# Side-chain requirements for a minibinder against a Deinococcus putative gamma-glutamylcyclotransferase

The site studied on this putative gamma-glutamylcyclotransferase from Deinococcus posed a problem of mixed chemistry. Glutamates and arginines lay beside leucines and tyrosines, so a binder had to cover nonpolar surface without stranding polar groups away from water. All structures and binding effects described here were computed, not measured.

Target sequence: MGDMRAIVLRSGREFCVSALCRPERRAGGLECGSMVPLLPVFVYGTLLPGERNAHIAAQGGEFTVRPATLRGFRLFDLRPESYPGIVPGAADDLIHGALLTYGPADWEQALALLDELEGVDEMPPVYTREQVRLTLEGGETLTAWVYVYALADRLRQTGAVLVPEGDWRGVADR

Starting binder: MYSRRQREFIRIQIRRARRLYRRYAGNPEARRLLARLIRLLRELANHPPNLELFRAIRRTERELRRIFPGDPAVRFFYVRLA

A model of the two together, with the target as the first chain:
């Protein structure tokens, strides 16, 4: 079954989700501020290789890169801010990006750095960090972290422009 | 380094900070923070982005949000400059 919607995982377990439904924490197996799974990070914007913040992703540690796509989300170009955000979309919507896989020694600090950059700890948060499943060419599936845009009021304002191709690298003057 | 769009965004943020600086002449803490923010944004406009500069801007923005908790202009100054 390769057509499942993006599945948001918490504590290393899968939940079937609609839109931005958050998975429930497991009692007894998860503590506040405790471990998060070592997963690759799906990036789709300024952290992509060759984009303006790629070097900041590298400050989290060494990583490998695989091109990848994410189903079920749509991409907005936020103008004049000049950075993207994704939110849940139709099942056929597609985001083009890459998986960054940090090594075991680095991944916790890398994730903390990316959370900081993405404003996860802001009030309200700018992005939330979610788990998703991707199905790659050849049928391989894997779970990844992704930053989902959380400022719904911003998306209702002028300057939030849908990118129908789902590919930040095609946006002019980005 | 920065695209034309990105440099324009930084200039917009500098202008916003300058307007707030003039508006809050009676608030020395706000003026100090706004002066710092303007200085940091000018540095951002003239150099490739780096983590230390982003952290300094973010700290300054947080302090400004503490003073101006309902001002959307302050909430968006730093979050995605680069």
């Amino acid at each position: 079954m390769g057509d499942m919607r993006a599945i948001v995982l918490r504590s290393g377990r899968e939940f079937c989700v609609s839109a931005l439904c958050r998975p429930e924490r497991r009692a007894g197996g998860l503590e506040c501020g405790s471990m998060v799974p070592l997963l690759p990070v799906f990036v789709y914007g300024t952290l992509l290789p060759g984009e303006r913040n790629a070097h900041i992703a590298a400050q989290g540690g060494e990583f490998t890169v695989r091109p990848a796509t994410l189903r079920g989300f749509r991409l907005f170009d936020l103008r004049p801010e000049s950075y993207p955000g994704i939110v849940p979309g139709a099942a056929d919507d597609l985001i083009h990006g890459a998986l960054l896989t940090y090594g075991p020694a680095d991944w916790e600090q890398a994730l903390a750095l990316l959370d900081e950059l993405e404003g996860v700890d802001e009030m309200p948060p700018v992005y939330t960090r979610e788990q998703v499943r991707l199905t790659l060419e050849g049928g391989e599936t894997l779970t990844a972290w992704v930053y989902v845009y959380a400022l719904a009021d911003r998306l209702r304002q002028t300057g939030a422009v849908l990118v129908p191709e789902g590919d930040w690298r095609g946006v002019a003057d980005r | 380094m920065y695209s034309r769009r990105q440099r324009e965004f930084i200039r917009i943020q500098i202008r916003r900070a300058r307007r707030l600086y003039r508006r809050y002449a009676g608030n020395p803490e706000a003026r100090r923070l706004l002066a710092r923010l303007i200085r940091l944004l000018r540095e951002l406009a003239n150099h490739p982005p780096n983590l230390e500069l982003f952290r300094a801007i973010r700290r300054t923005e947080r302090e400004l949000r503490r003073i101006f908790p309902g001002d959307p202009a302050v909430r968006f100054f730093y979050v995605r400059l680069a």

In the 82-residue starting binder, helix 1 lay against target R52 and P80–S82. Helix 3 covered target L113 and L117 and formed salt bridges with E116 and E122, while the C-terminal tail reached target N53, Y83 and V126. Each variant was compared with its parent sequence, the best design up to that point.

## The end of the tail

The first variant combined L44F, R80P, L81I and A82G. Binder L44 had no steady contact, R80 rested on target Y83 and V126, L81 grazed R52, and the A82 backbone hydrogen-bonded to N53. Predicted affinity increased, and this became the parent sequence. F44 made no steady contact and P80 brushed target N53, while the backbones of I81 and G82 bonded to target T46 and E118, respectively. Proline's rigidity and glycine's small size may have helped seat the tail, although no single mutation could be credited.

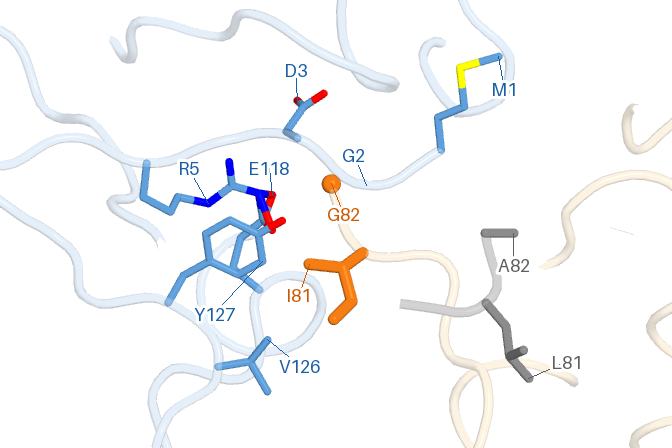
A82G and L81I near target E118, V126 and Y127, with old side chains in gray, new ones in orange and target residues in blue. In every panel, a dashed line is a polar contact in that particular model; the text goes by what most predictions agree on, which may be fewer bonds.

I81P replaced the binder residue whose backbone bonded to target T46. Predicted binding was weaker, and the parent was retained. The proline lay against target Y83, V126 and Y127, but the T46 bond was gone, plausibly because proline lacks an amide hydrogen and restricts the backbone.

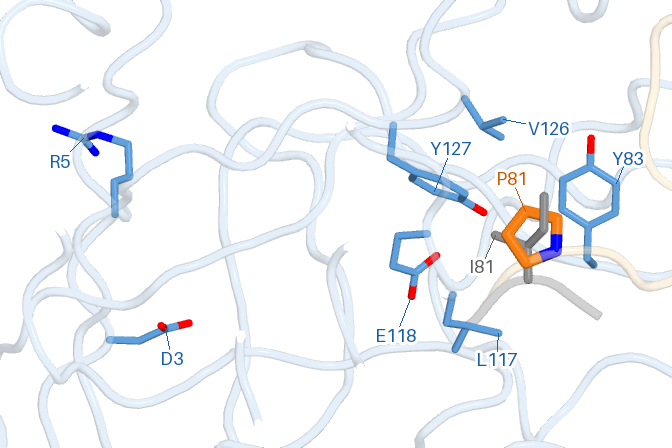
I81P with target Y83, L117, E118, V126 and Y127.

## The N-terminus and the connecting loops

M1G and F68Y altered two binder loop residues with no steady target contact. The pair was predicted to stabilize the complex and was carried forward. Neither new residue engaged the target, and binder R5 lost its packing on target S82, so the contacts did not explain the gain.

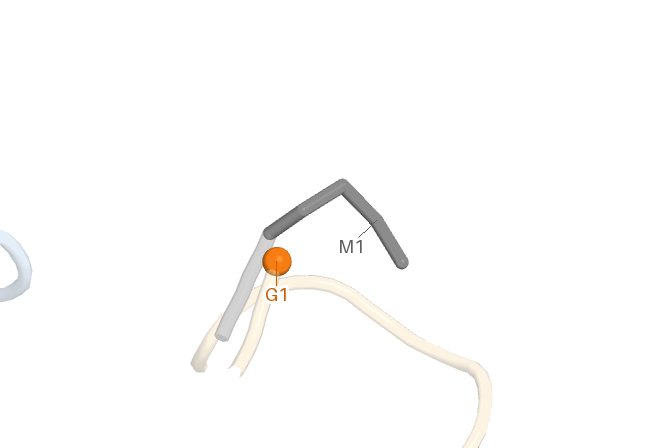
M1G, with no target residue close enough to be drawn.

P49T changed the loop before helix 3, where the binder's proline touched target R52 and made a backbone hydrogen bond to H55. Predicted affinity was higher, and the mutation joined the parent sequence. T49 settled against target Q59 in a shifted pose. Binder R5 left target R79 and S82 to lie along E51 and R52 and bond to the G50 backbone. Removing the proline ring may have freed the loop to allow this arrangement.

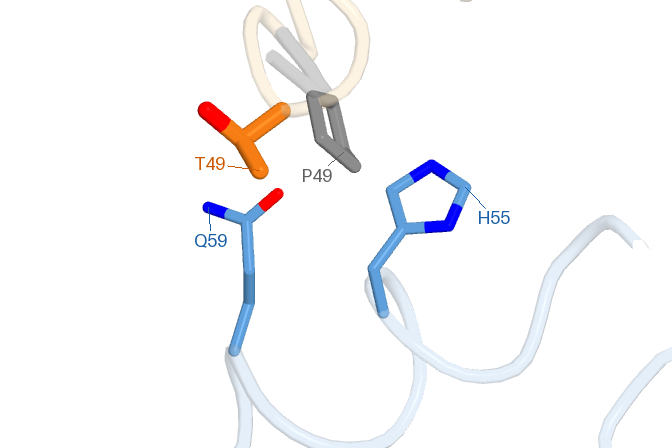
P49T beside target H55 and Q59.

## The aromatic stretch of the tail and its partners

Binder F77, which only skimmed target E81, was mutated in F77L. Predicted affinity decreased, and the change was dropped. Leucine made no steady contact, the pose moved, and binder R5 exchanged target G50 and E51 for D173 and R174. The ring may have supported the tail's shape more than it gripped the target.

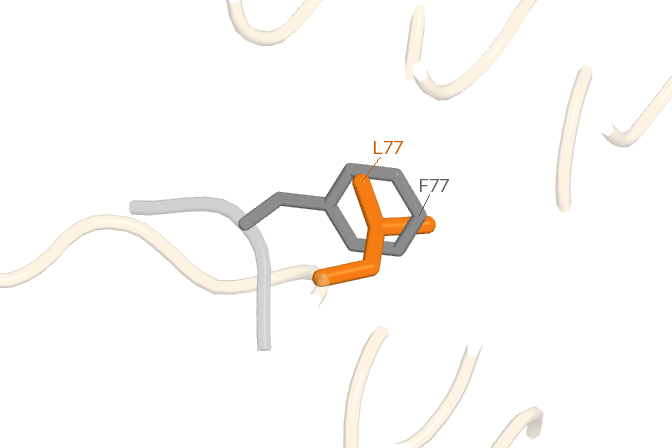
F77L, with no target residue near enough to be shown.

The next variant carried R5K, P48Y, R62K and Y78N. In the parent, R5 engaged target G50–R52, P48 packed and bonded against H55, R62 paired with E122, and Y78 both packed on and hydrogen-bonded to N53. Predicted binding was much weaker, and the set was discarded. K5 retained only an unfavorable proximity to target R174, Y48 touched H55 without the backbone bond, K62 lost the salt bridge, and N78 merely brushed V126. Lysine preserves charge but lacks arginine's broad hydrogen-bonding group, one of several possible causes.

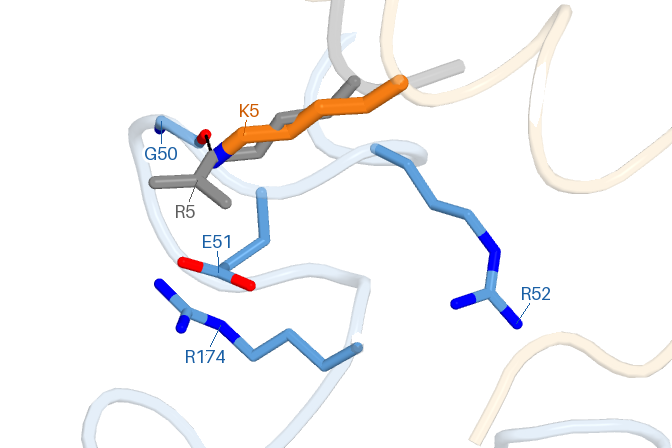
R5K with target G50, E51, R52 and R174.

A73E and Y78Q paired a binder position lacking steady contact with the tyrosine on target N53. They were predicted to destabilize the complex greatly and were not kept. E73 found no partner, Q78 only grazed target V126 and L151, and a change of pose drew binder R5 away from target G50–R52. Glutamine probably could not replace the ring's packing, though the added charge may also have mattered.

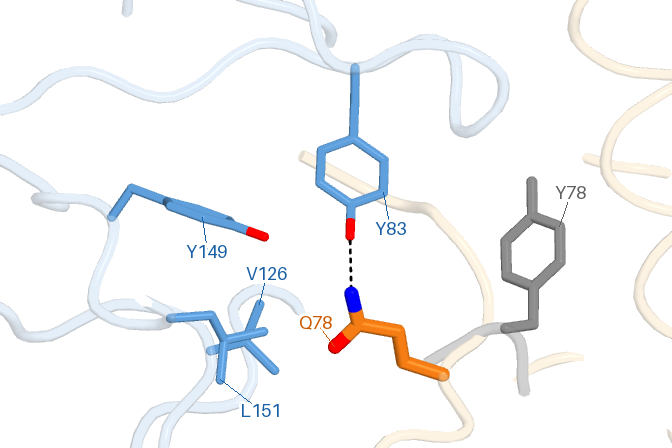
Y78Q near target Y83, V126, Y149 and L151.

Y2F, F54L, F76D and Y78S were introduced together. Binder Y2 had contacted target H55, F54 had covered L117, F76 had lain against E81, Y83 and L151, and Y78 had held N53. Predicted affinity fell sharply, leaving the parent unchanged. L54 still reached target L117, but F2 and S78 had no steady contacts and D76 hardly reached L151 and R154. Losing aromatic surface from the tail was a likely contributor, as a small charged side chain covers nonpolar groups poorly.

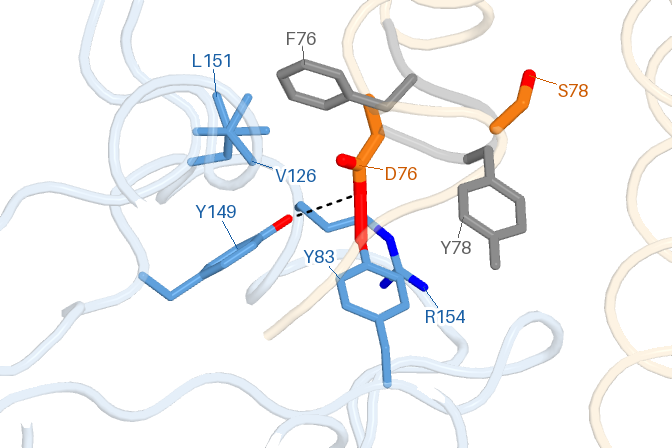
F76D and Y78S with target Y83, V126, Y149, L151 and R154.

## Helix 1 and the tail

Q13N shortened a binder side chain in light contact with target P80 and E81. Predicted affinity was far lower, and glutamine was retained. N13 made no steady contact, and binder G82 lost backbone bonds to target T46 and Y127. Asparagine's shorter reach and poorer helix propensity may have contributed, but local contacts hardly accounted for so large an effect.

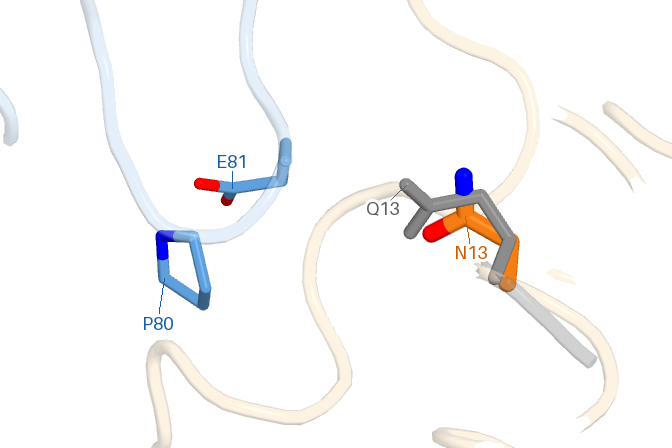
Q13N beside target P80 and E81.

Another variant combined R5Y, R75A, F77K and G82W. Binder R5 had engaged target G50–R52, R75 had paired with E81 and bonded to Q157, and F77 had skimmed E81. The G82 backbone had bonded to target T46, E118 and Y127. The combination was expected to hurt binding severely and was set aside. In an altered pose, Y5 lay on target P80, A75 and K77 lacked steady contacts, and W82 rested on L117 without the glycine's bonds. Tryptophan may have been too bulky for the terminal position, although its effect was not isolated.

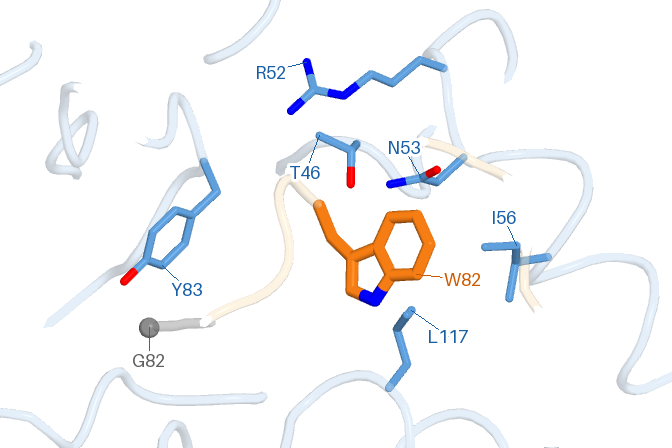
G82W among target T46, R52, N53, I56, Y83 and L117.

Q6E placed a charge where the binder's glutamine lay against target R52. Predicted binding weakened greatly, and the parent stood. E6 still packed on R52 but formed no salt bridge, while binder R5 lost its packing on target E51 and R52, and F9 left E81. The acid may have disturbed neighboring side chains without gaining an ion pair in return.

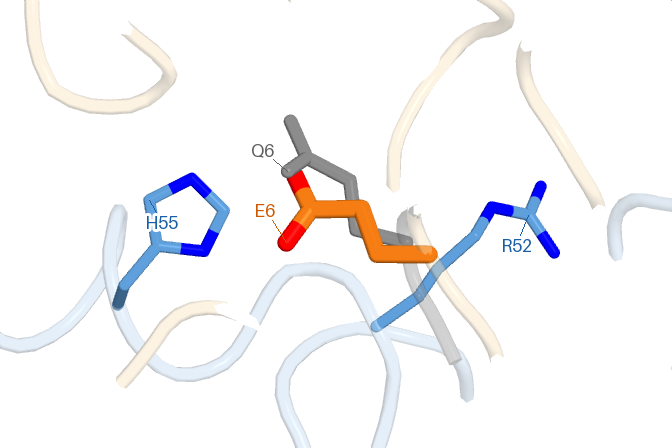
Q6E with target R52 and H55.

Q13D returned to the binder glutamine bordering target P80 and E81. Predicted affinity was lower, so this mutation was also dropped. D13 just reached target E81, and binder R5 lost G50 and E51. Like asparagine, aspartate is short and a poor helix former. Charge repulsion could not be the whole explanation, since the neutral asparagine had fared worse.

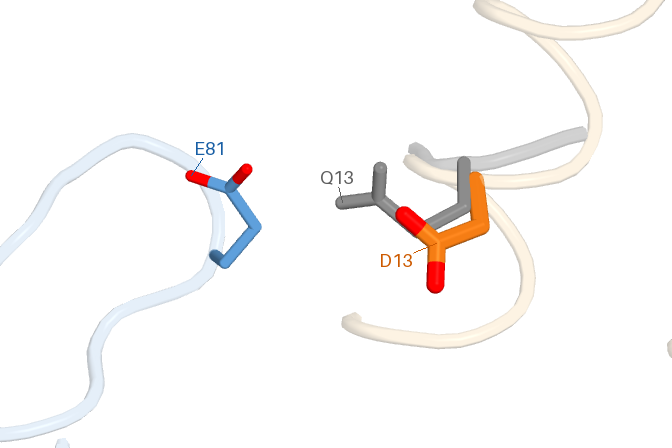
Q13D beside target E81.

## Helix 3 and the surrounding contacts

F44I, R58H, Y78T and I81V formed the next set. Binder F44 had grazed target I56, R58 had bridged E116 and E122, and Y78 had held N53. I81 had bonded to target T46 while packing among L47, N53, L117 and E118. Predicted affinity decreased steeply, and none was adopted. The pose shifted, and I44, H58 and T78 made no steady contacts, whereas V81 preserved the isoleucine's. The lost salt bridges and tyrosine contacts were therefore likelier causes, histidine being shorter than arginine and mostly uncharged.

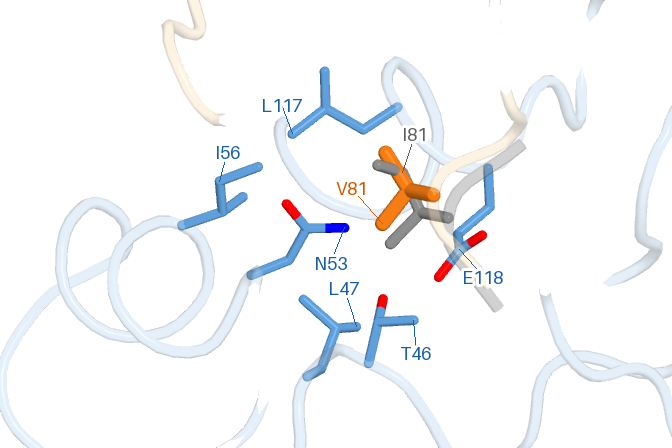
I81V among target T46, L47, N53, I56, L117 and E118.

R62P replaced a helix 3 arginine that paired with target E122. It was predicted to destabilize the complex markedly and was rejected. The salt bridge disappeared, as did the packing of binder P48 and T49 on target H55 and Q59. Proline probably distorted the helix in addition to removing the charge.

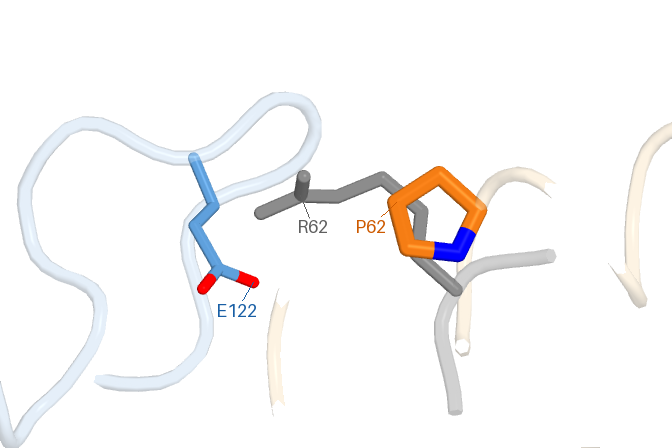
R62P with target E122.

F9L and T49G altered binder residues that touched, respectively, target R52, E81 and S82, and target Q59. Predicted binding was weaker, and the parent was kept. L9 contacted only target E81, G49 brushed H55, and binder R5 left target G50–R52. Either the loss of the broad ring or a looser loop could have been responsible.

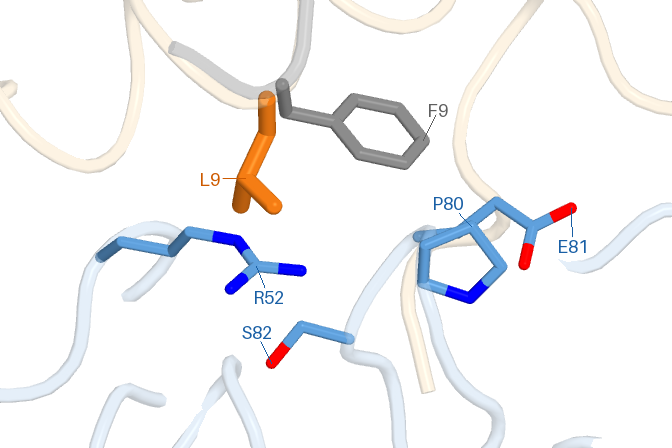
F9L with target R52, P80, E81 and S82.

## What the target asked of a binder

The best design carried M1G, L44F, P49T, F68Y, R80P, L81I and A82G. Its predicted binding was far stronger than that of the starting binder, and its interface was modelled with confidence.

Final binder: GYSRRQREFIRIQIRRARRLYRRYAGNPEARRLLARLIRLLREFANHPTNLELFRAIRRTERELRRIYPGDPAVRFFYVPIG

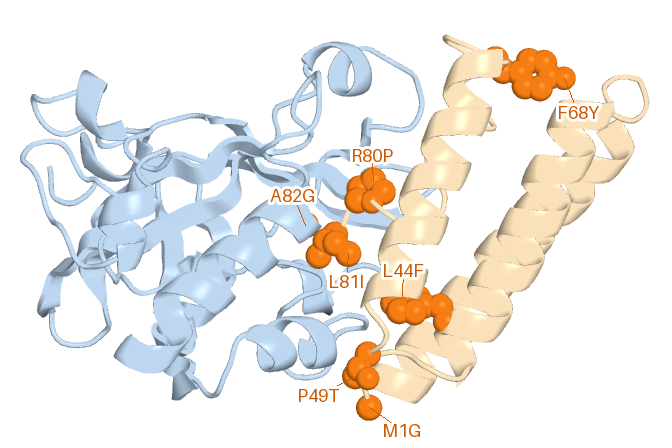
The final complex, with the target in pale blue, the binder in pale orange and side chains that differ from the start as orange spheres.

The predictions favored a tail ending in proline, isoleucine and glycine, with binder I81 against target L47 and L117 and the terminal backbone bonded to T46, E118 and Y127. They also favored aromatics at binder 76 and 78, facing target Y83 and N53, and at 77. Every replacement of Y78 fared far worse, though always alongside other mutations.

On helix 1, the preferred residues were arginine at 5 along target G50–R52, phenylalanine at 9, and glutamines at 6 and 13. Binder T49 suited target Q59. Helix 3 offered nonpolar L51 and F54 to target L113 and L117, and arginines at 55, 58 and 62 to E116 and E122, while binder R75 paired with target E81. Preferences drawn from combined mutations or unchanged positions remained tentative. Single mutations argued most directly against proline at binder 62 or 81, glutamate at 6, asparagine or aspartate at 13, and leucine at 77.